Interface mutations in an antibody Fv modelled against UPF0250 protein MB2181_01435

The target is UPF0250 protein MB2181_01435 from Nitrosomonadales.

Target sequence: MAIDPSETLIEFPCEFPIKVIGIVSEQYTDNIVRIIQKHAPNFSTDFLDMKESNQGTYISLTCNIYVTSKVQLDNLYKDLSSYPETKFVL

Starting Fv, numbered sequentially along each chain: VH: QVQLKESGPGLVAPSQSLSITCTVSGFSLTEAIHHWVRQPPGKGLEWLGMMNLRGITYYNSALKSRLSISKDNSKSQVFLKMNSLQTDDTAMYYCASLDLPGDPEMEYWGQGTSVTVSS VL: DIVMTQSPSSLAMSVGQKVTMNCKSSQSVFDDVIGKDALAWYQQKPGQSPKLLIYFAFFRASGVPDRFIGSGSGTDFTLTISSVEAEDLADYFCQQSYSKSDTFGGGTKVEIK

Here is the predicted structure of the unmutated complex.
Amino acid sequence: MAIDPSETLIEFPCEFPIKVIGIVSEQYTDNIVRIIQKHAPNFSTDFLDMKESNQGTYISLTCNIYVTSKVQLDNLYKDLSSYPETKFVL
Amino acid sequence: QVQLKESGPGLVAPSQSLSITCTVSGFSLTEAIHHWVRQPPGKGLEWLGMMNLRGITYYNSALKSRLSISKDNSKSQVFLKMNSLQTDDTAMYYCASLDLPGDPEMEYWGQGTSVTVSS
Amino acid sequence: DIVMTQSPSSLAMSVGQKVTMNCKSSQSVFDDVIGKDALAWYQQKPGQSPKLLIYFAFFRASGVPDRFIGSGSGTDFTLTISSVEAEDLADYFCQQSYSKSDTFGGGTKVEIK
Repeated sequence: MAIDPSETLIEFPCEFPIKVIGIVSEQYTDNIVRIIQKHAPNFSTDFLDMKESNQGTYISLTCNIYVTSKVQLDNLYKDLSSYPETKFVL
Repeated sequence: QVQLKESGPGLVAPSQSLSITCTVSGFSLTEAIHHWVRQPPGKGLEWLGMMNLRGITYYNSALKSRLSISKDNSKSQVFLKMNSLQTDDTAMYYCASLDLPGDPEMEYWGQGTSVTVSS
Repeated sequence: DIVMTQSPSSLAMSVGQKVTMNCKSSQSVFDDVIGKDALAWYQQKPGQSPKLLIYFAFFRASGVPDRFIGSGSGTDFTLTISSVEAEDLADYFCQQSYSKSDTFGGGTKVEIK
């Protein structure tokens, strides 16, 4: 998954917001947190905000993630996007 | 290969309760959200309610007091109960299941079961 | 409740013509959790169960031909059949799933001349 052209001008390190939208399940949030921690070990739920759709089908996870390189950020997007219950990564 | 089939009573007297069973084959009930929809003869579609992946139910606001949706995972069945039937509850009743996390999404429907409310 | 109003109530077209039908909601059906409009289109052929055509206003469901095009946003939505085929004889319904109580539009009947 490609990061848009404006992200190639990002100065690292930085705090980078990522919004992950997926299907509500008992494990989804925990699994997304684990994916993020694989790439950014200092991430915790203190940096996460979440909201469910009106019928509890979808959840949005807004994650503020400290990133130190473009390679790290690209690999994080790839892993988040490929997780089976993820619908969109913004 | 995925199939949904509704089974219901056919004819019901006014003021009685309706129970319809949707039998699902070809996927696990826990992998989909489940809807009930009805259609009076010659008329449009009316949503009755749904059950989300956590088993929480939502209902048509006008009918909520008369409706109950439940499931039995071991039997691969979803149930609709509707109380206090009147003649204007005469309709074709459908179950449907939306496959999540399908991409593109796929929704499966039963063939429907006809219910007539008459004395 | 969100009221869904469809127009026209019926239309008749020759094979190969473009069909356009409209759906208007009484309030926005945009879901800020998903970042999409919670708007679907269904096809119901005579004697058959409904079939999902379009979800999130634009996305085709599995197996739906690319002649079916969803468009619009907010409260105003359109289903277009770019070149209608004989097998497209059906009733078409829009549905919102934003609120806790889904609602369907009244339908548009498409006949083939």

All structures and binding effects described here are computed, not measured.

1. The first trial makes VL I34V/S97A in the starting design. Ile34 in CDR-L1 rests against target Tyr58 and Phe88, while Ser97 in CDR-L3 grazes target Gln55. Predicted binding is reduced, and the pair is dropped. Both new residues keep those contacts, but VH Pro101 loses target Ile23 and VH Gly102 loses its backbone hydrogen bond to target Lys87, suggesting an indirect effect on CDR-H3.

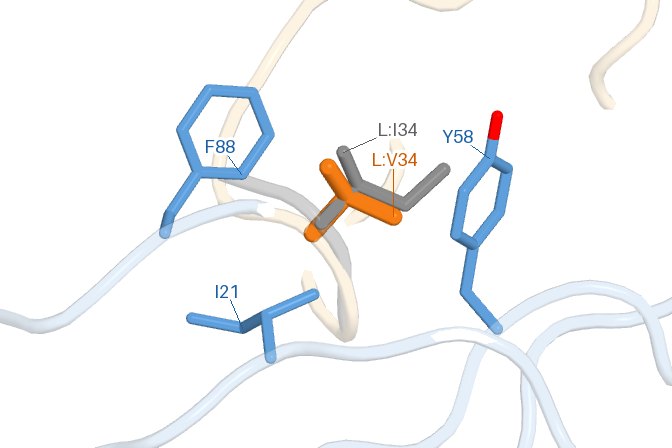
VL I34V with target Ile21, Tyr58 and Phe88, showing the old side chain in gray, the new in orange and target residues in blue. These views use one predicted model apiece and draw its polar contacts as dashes; the discussion ignores those that don't recur across predictions.

2. VL I34V/G35S pairs the same shortening with a change at Gly35, which has no stable target contact. This outperforms the start in silico and becomes the current lead. VL Val34 now lies against target Ile21 and Tyr58, and VL Ser35 hydrogen-bonds to target Lys19. The added hydroxyl may anchor CDR-L1, although it is not tested alone.

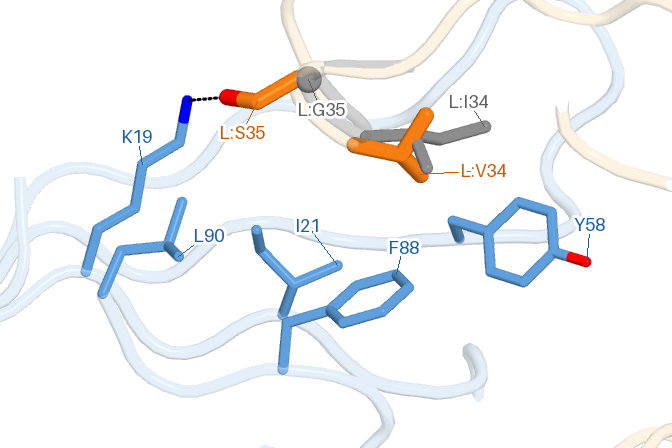
VL I34V/G35S with target Lys19, Ile21, Tyr58 and Phe88.

3. VH P101F replaces a CDR-H3 proline that only brushes target Pro84. Predicted binding is improved, and the mutation is carried forward. The phenylalanine meets target Ile23 and Glu85, and its larger surface probably outweighs the loss of the bond between VH Gly102 and target Lys87.

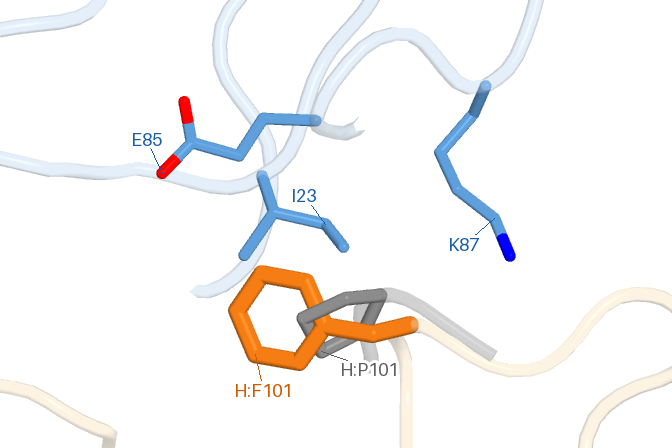
VH P101F with target Ile23, Glu85 and Lys87.

4. VL S99D alters a CDR-L3 serine whose backbone hydrogen-bonds to target Gln55. Predicted binding is essentially unchanged, so serine stays. Aspartate keeps the bond, and VL Lys100 adds another to the same glutamine. A main-chain contact plausibly depends little on this side-chain exchange.

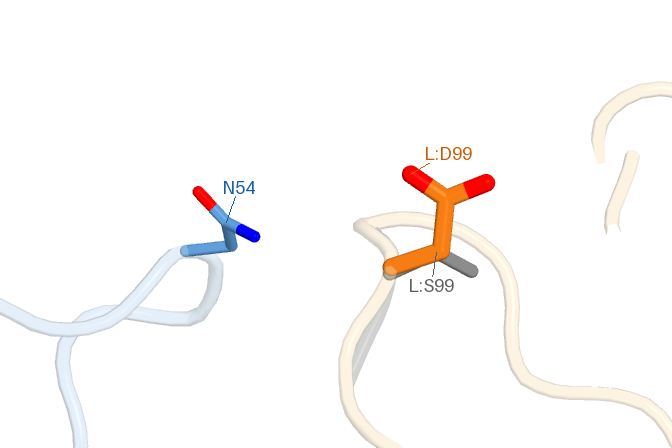
VL S99D with target Asn54.

5. VH Y58E/VL F56H replaces two aromatic residues: Tyr58 in CDR-H2 lies against target Gln55, and Phe56 in CDR-L2 against target Tyr58 and Phe88. The variant falls far behind the current lead in the prediction. The glutamate still touches Gln55, but the histidine has no lasting contact, and VL Phe59 also loses Phe88. Disruption of this aromatic cluster is a likely cause, though either mutation could contribute.

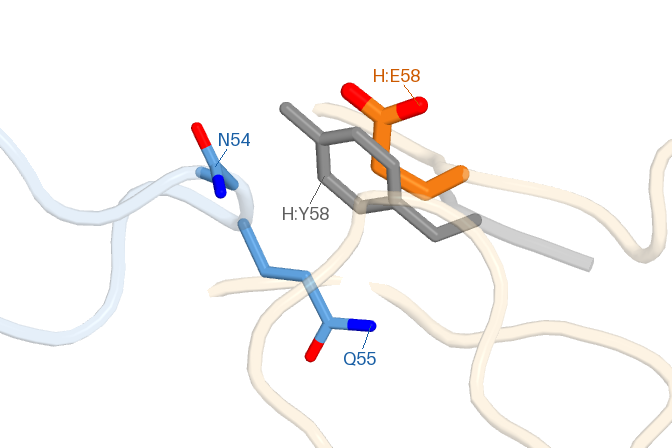
VH Y58E with target Asn54 and Gln55.

6. In VH R54N/L100I, Arg54 of CDR-H2 originally contacts target Val24 and forms a salt bridge with target Glu52. Leu100 of CDR-H3 sits among target Ile23, Thr57 and Tyr58, its backbone bonded to target Lys87. The calculation disfavors the pair. Asparagine barely reaches Val24, and isoleucine retains only Ile23 and the backbone bond. Losing the long, positive side chain opposite Glu52 may account for part of the decline.

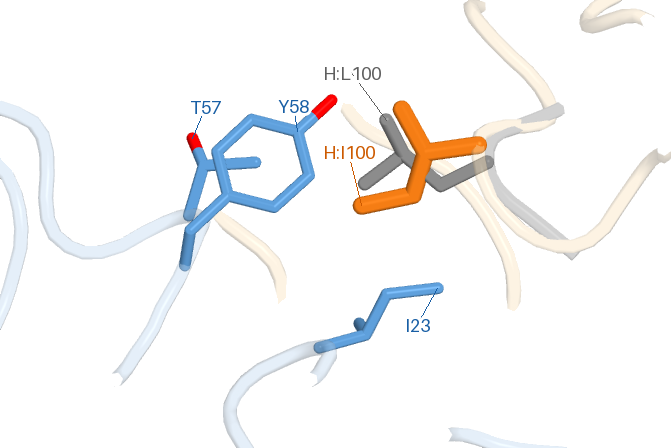
VH L100I with target Ile23, Thr57 and Tyr58.

7. VH L100I/VL F59V combines the same leucine replacement with a change at Phe59 in CDR-L2, a neighbor of target Phe88. The result is a poorer predicted binder than the current lead. Isoleucine again misses target Thr57 and Tyr58, and valine makes no consistent contact. Valine is probably too short to cover Phe88, but the two effects cannot be separated.

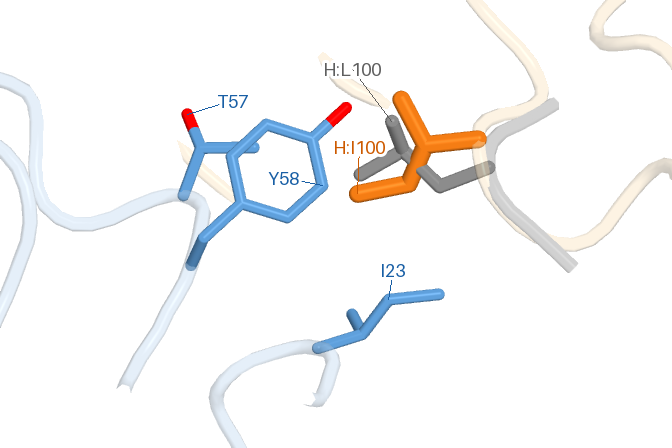
VH L100I beside target Ile23, Thr57 and Tyr58.

8. VL S35N/K36L changes adjacent CDR-L1 residues, the serine bonded to target Lys19 and the lysine lying along target Phe88. It underperforms in silico and is set aside. Both contacts survive, and asparagine also reaches target Leu90, but VL Phe56 loses Phe88. That may reflect crowding of the aromatic patch, although the contacts offer no firm explanation.

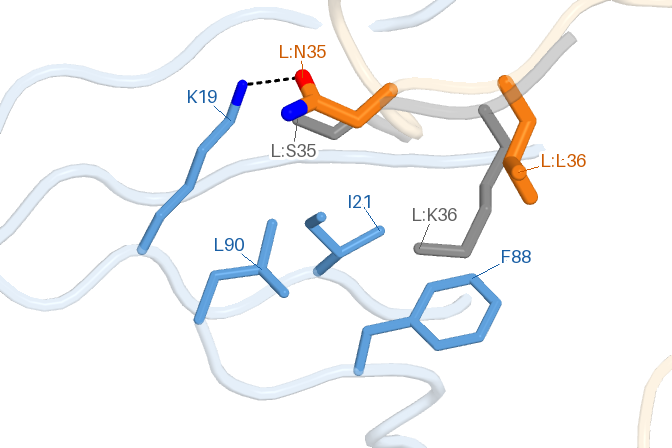
VL S35N/K36L with target Lys19, Ile21, Phe88 and Leu90.

9. Next comes VL D32T/Y98N. Asp32 in CDR-L1 forms a salt bridge with target Lys51 and a backbone bond to target Lys19, while Tyr98 in CDR-L3 bonds through its backbone to target Asn54. Predicted binding is greatly reduced. Both backbone bonds persist, but the salt bridge disappears and VH Leu100 loses target Tyr58. Removing a negative charge near two lysines may be costly, as may removing the tyrosine ring.

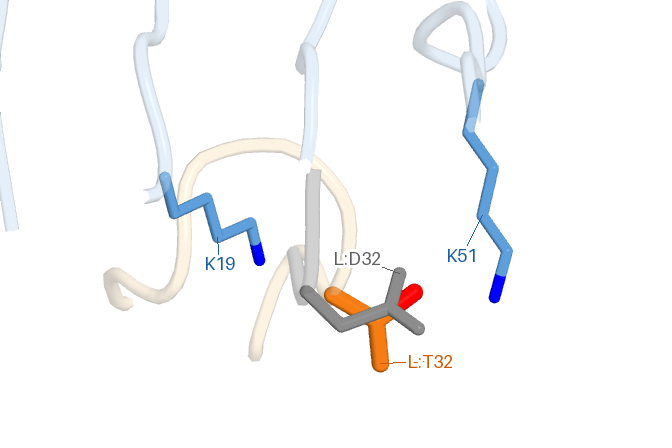
VL D32T with target Lys19 and Lys51.

10. VH N52T/VL K36M replaces the CDR-H2 asparagine that hydrogen-bonds to the backbone of target Gln55, and the CDR-L1 lysine beside target Phe88. The calculation strongly disfavors it. Methionine keeps Phe88, whereas threonine only skims Gln55. VH Leu100 and Glu105 also lose contacts with target Tyr58, and the bridge to target Lys51 breaks. The asparagine may help position the Fv, though its role is not isolated.

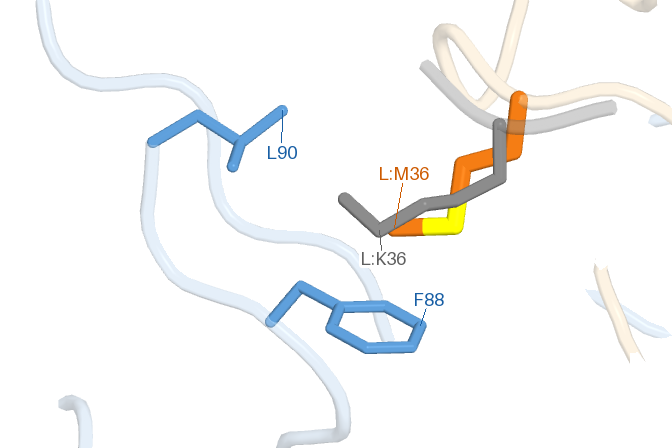
VL K36M with target Phe88 and Leu90.

11. VH E105D/VL Y98I shortens a CDR-H3 glutamate that hydrogen-bonds to target Tyr58 and pairs with target Lys87, and replaces the tyrosine whose backbone bonds to target Asn54. It comes out behind the current lead in the prediction. The salt bridge and backbone bond remain, but the bond to Tyr58 is gone. Reach may therefore matter at VH 105, although the lost VL ring could also contribute.

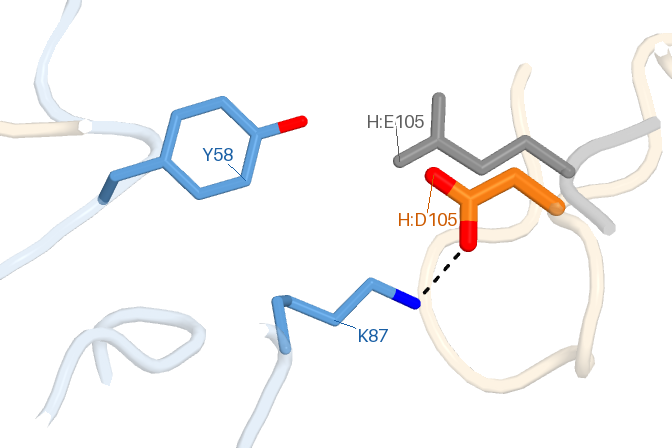
VH E105D with target Tyr58 and Lys87.

12. VH L100F/VL S35Q enlarges both the leucine among target Ile23, Thr57 and Tyr58 and the serine bonded to target Lys19. This is a much poorer predicted binder. Phenylalanine keeps the leucine's contacts, while glutamine touches target Leu90 instead of Lys19, which also loses its bond to VL Asp32. Weaker anchoring of CDR-L1 is plausible, but strain from the ring cannot be excluded.

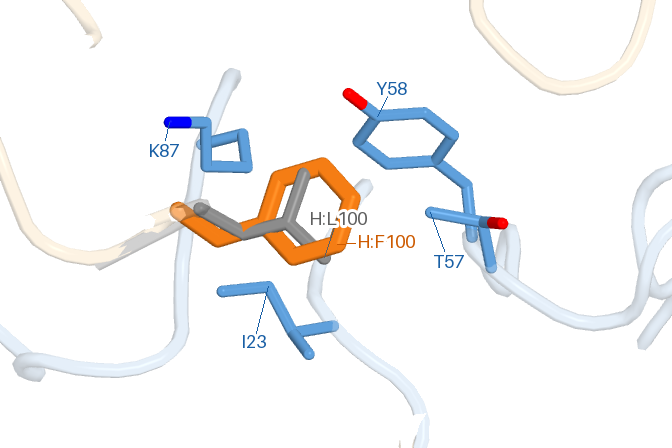
VH L100F with target Ile23, Thr57, Tyr58 and Lys87.

13. VH L100Y/E105F puts aromatic rings in place of that leucine and of the glutamate linking target Tyr58 and Lys87. The variant underperforms the current lead in silico. Tyrosine contacts target Ile23 and Ser25, and phenylalanine offers only a backbone bond to Tyr58. VH Phe101 trades target Ile23 for Pro84, one of several shifts suggesting that CDR-H3 rearranges to accommodate the bulk.

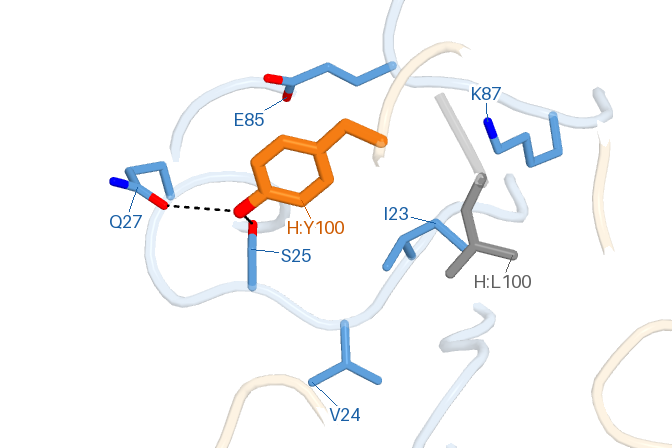
VH L100Y, with the old binder overlaid on the new pose, near target Ile23, Ser25, Glu85 and Lys87.

14. VH R54N/VL S99G removes the arginine that meets target Val24 and Glu52, along with the serine whose backbone bonds to target Gln55. Predicted binding is reduced. Glycine preserves that bond, but asparagine again loses the salt bridge and scarcely touches Val24. Two declines with different partner mutations suggest, without proving, that the arginine matters.

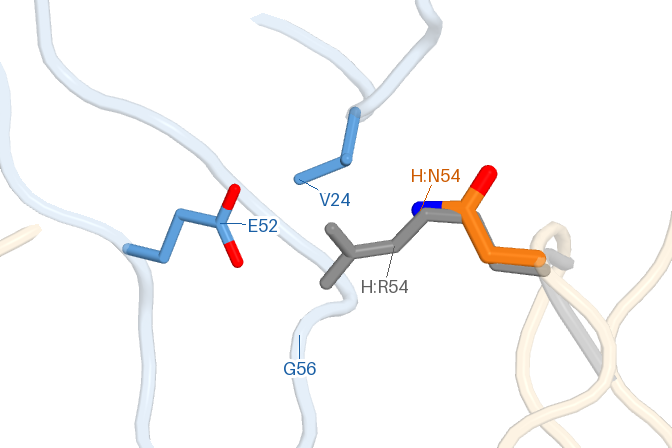
VH R54N with target Val24, Glu52 and Gly56.

15. VL V33P changes a CDR-L1 valine nestled against target Lys51, Glu52, Ser53, Tyr58, Ile59 and Ser60. The calculation disfavors it, so valine stays. Proline gains backbone bonds to target Lys19 and Ser60 but packs against only the first three of those six residues, and the VL Asp32 salt bridge to target Lys51 is lost. Its rigid ring probably reseats the loop less favorably.

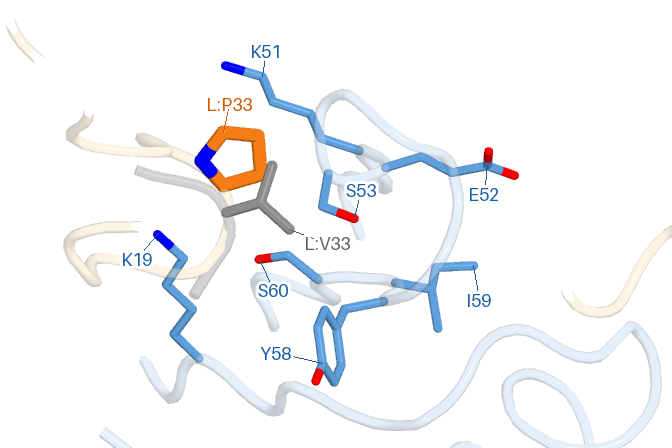
VL V33P with target Lys19, Lys51, Glu52, Ser53, Tyr58, Ile59 and Ser60.

16. VH L100F/VL V34G enlarges the leucine beside target Ile23, Thr57 and Tyr58 and removes the side chain covering target Ile21 and Tyr58. It comes out far behind in the prediction. Phenylalanine keeps the packing but loses the backbone bond to target Lys87, and glycine hardly touches target Ile21 or Phe88. An emptied hydrophobic contact and a disturbed CDR-H3 may both contribute.

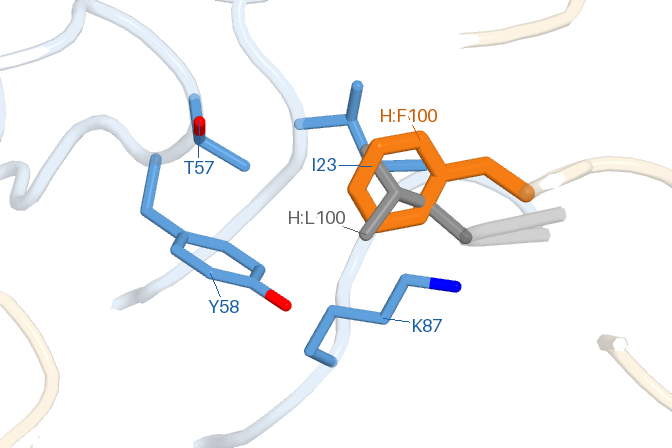
VH L100F beside target Ile23, Thr57, Tyr58 and Lys87.

17. VH L53A/L100K trims a CDR-H2 leucine that grazes target Ile23 and Val24, and puts a charge at the position contacting target Ile23, Thr57 and Tyr58. It outperforms the current lead in silico and replaces it. Alanine settles against Val24, while lysine leaves Thr57 and Tyr58, keeps Ile23 and forms a salt bridge with target Glu85. VH Glu31 gains contacts with target Ser25 and Glu26, despite the latter's like charge. These gains apparently offset lost salt bridges to target Lys51 and Lys87, though neither mutation can be credited alone.

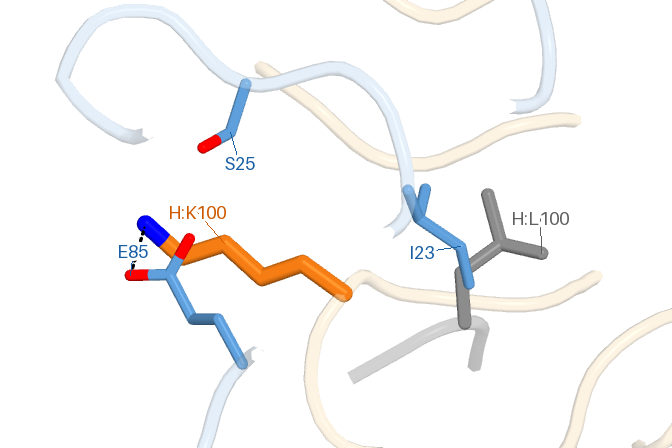
VH L100K, with the old binder overlaid on the new pose, near target Ile23, Ser25 and Glu85.

The best design overall carries VH L53A/L100K/P101F and VL I34V/G35S. It is a far better predicted binder than the start, with a confidently modelled interface.

Final sequence: VH: QVQLKESGPGLVAPSQSLSITCTVSGFSLTEAIHHWVRQPPGKGLEWLGMMNARGITYYNSALKSRLSISKDNSKSQVFLKMNSLQTDDTAMYYCASLDKFGDPEMEYWGQGTSVTVSS VL: DIVMTQSPSSLAMSVGQKVTMNCKSSQSVFDDVVSKDALAWYQQKPGQSPKLLIYFAFFRASGVPDRFIGSGSGTDFTLTISSVEAEDLADYFCQQSYSKSDTFGGGTKVEIK

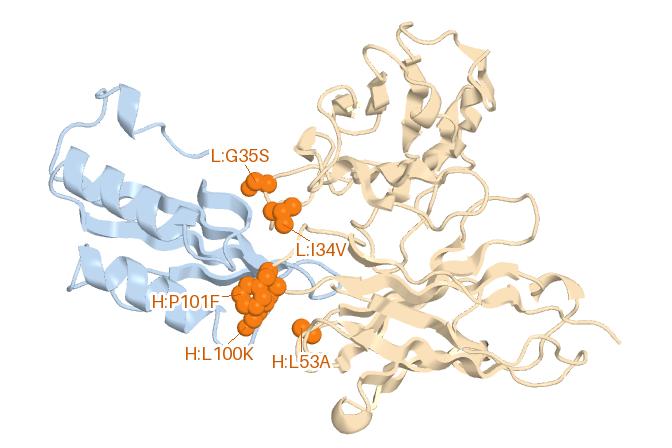
The final complex, with the target in pale blue, the binder in pale orange and side chains differing from the start as orange spheres.

Against this target, the predictions favor hydrophobic cover for its strands, bordered by polar anchors. VL Phe56 and Phe59 supply rings for the patch at target Tyr58 and Phe88. In CDR-L1, compact valines at 33 and 34 fit the strand surface, while Asp32 and the small Ser35 hold target Lys19. In CDR-H3, the favored combination is a flexible, positive residue at 100 reaching target Ile23 and Glu85, an aromatic ring at 101, and a glutamate at 105 long enough to bond to target Tyr58. In CDR-H2, it is Asn52 for the backbone of target Gln55, a small residue at 53, and Arg54 opposite target Glu52.

The predictions disfavor proline at VL 33. On the less direct evidence of paired mutations, they also argue against glycine at VL 34, amides at VL 35, isoleucine or aromatic residues at VH 100, replacing VH Asn52, Arg54 or Glu105, and giving up the aromatic residues at VH 58 and VL 56, 59 and 98.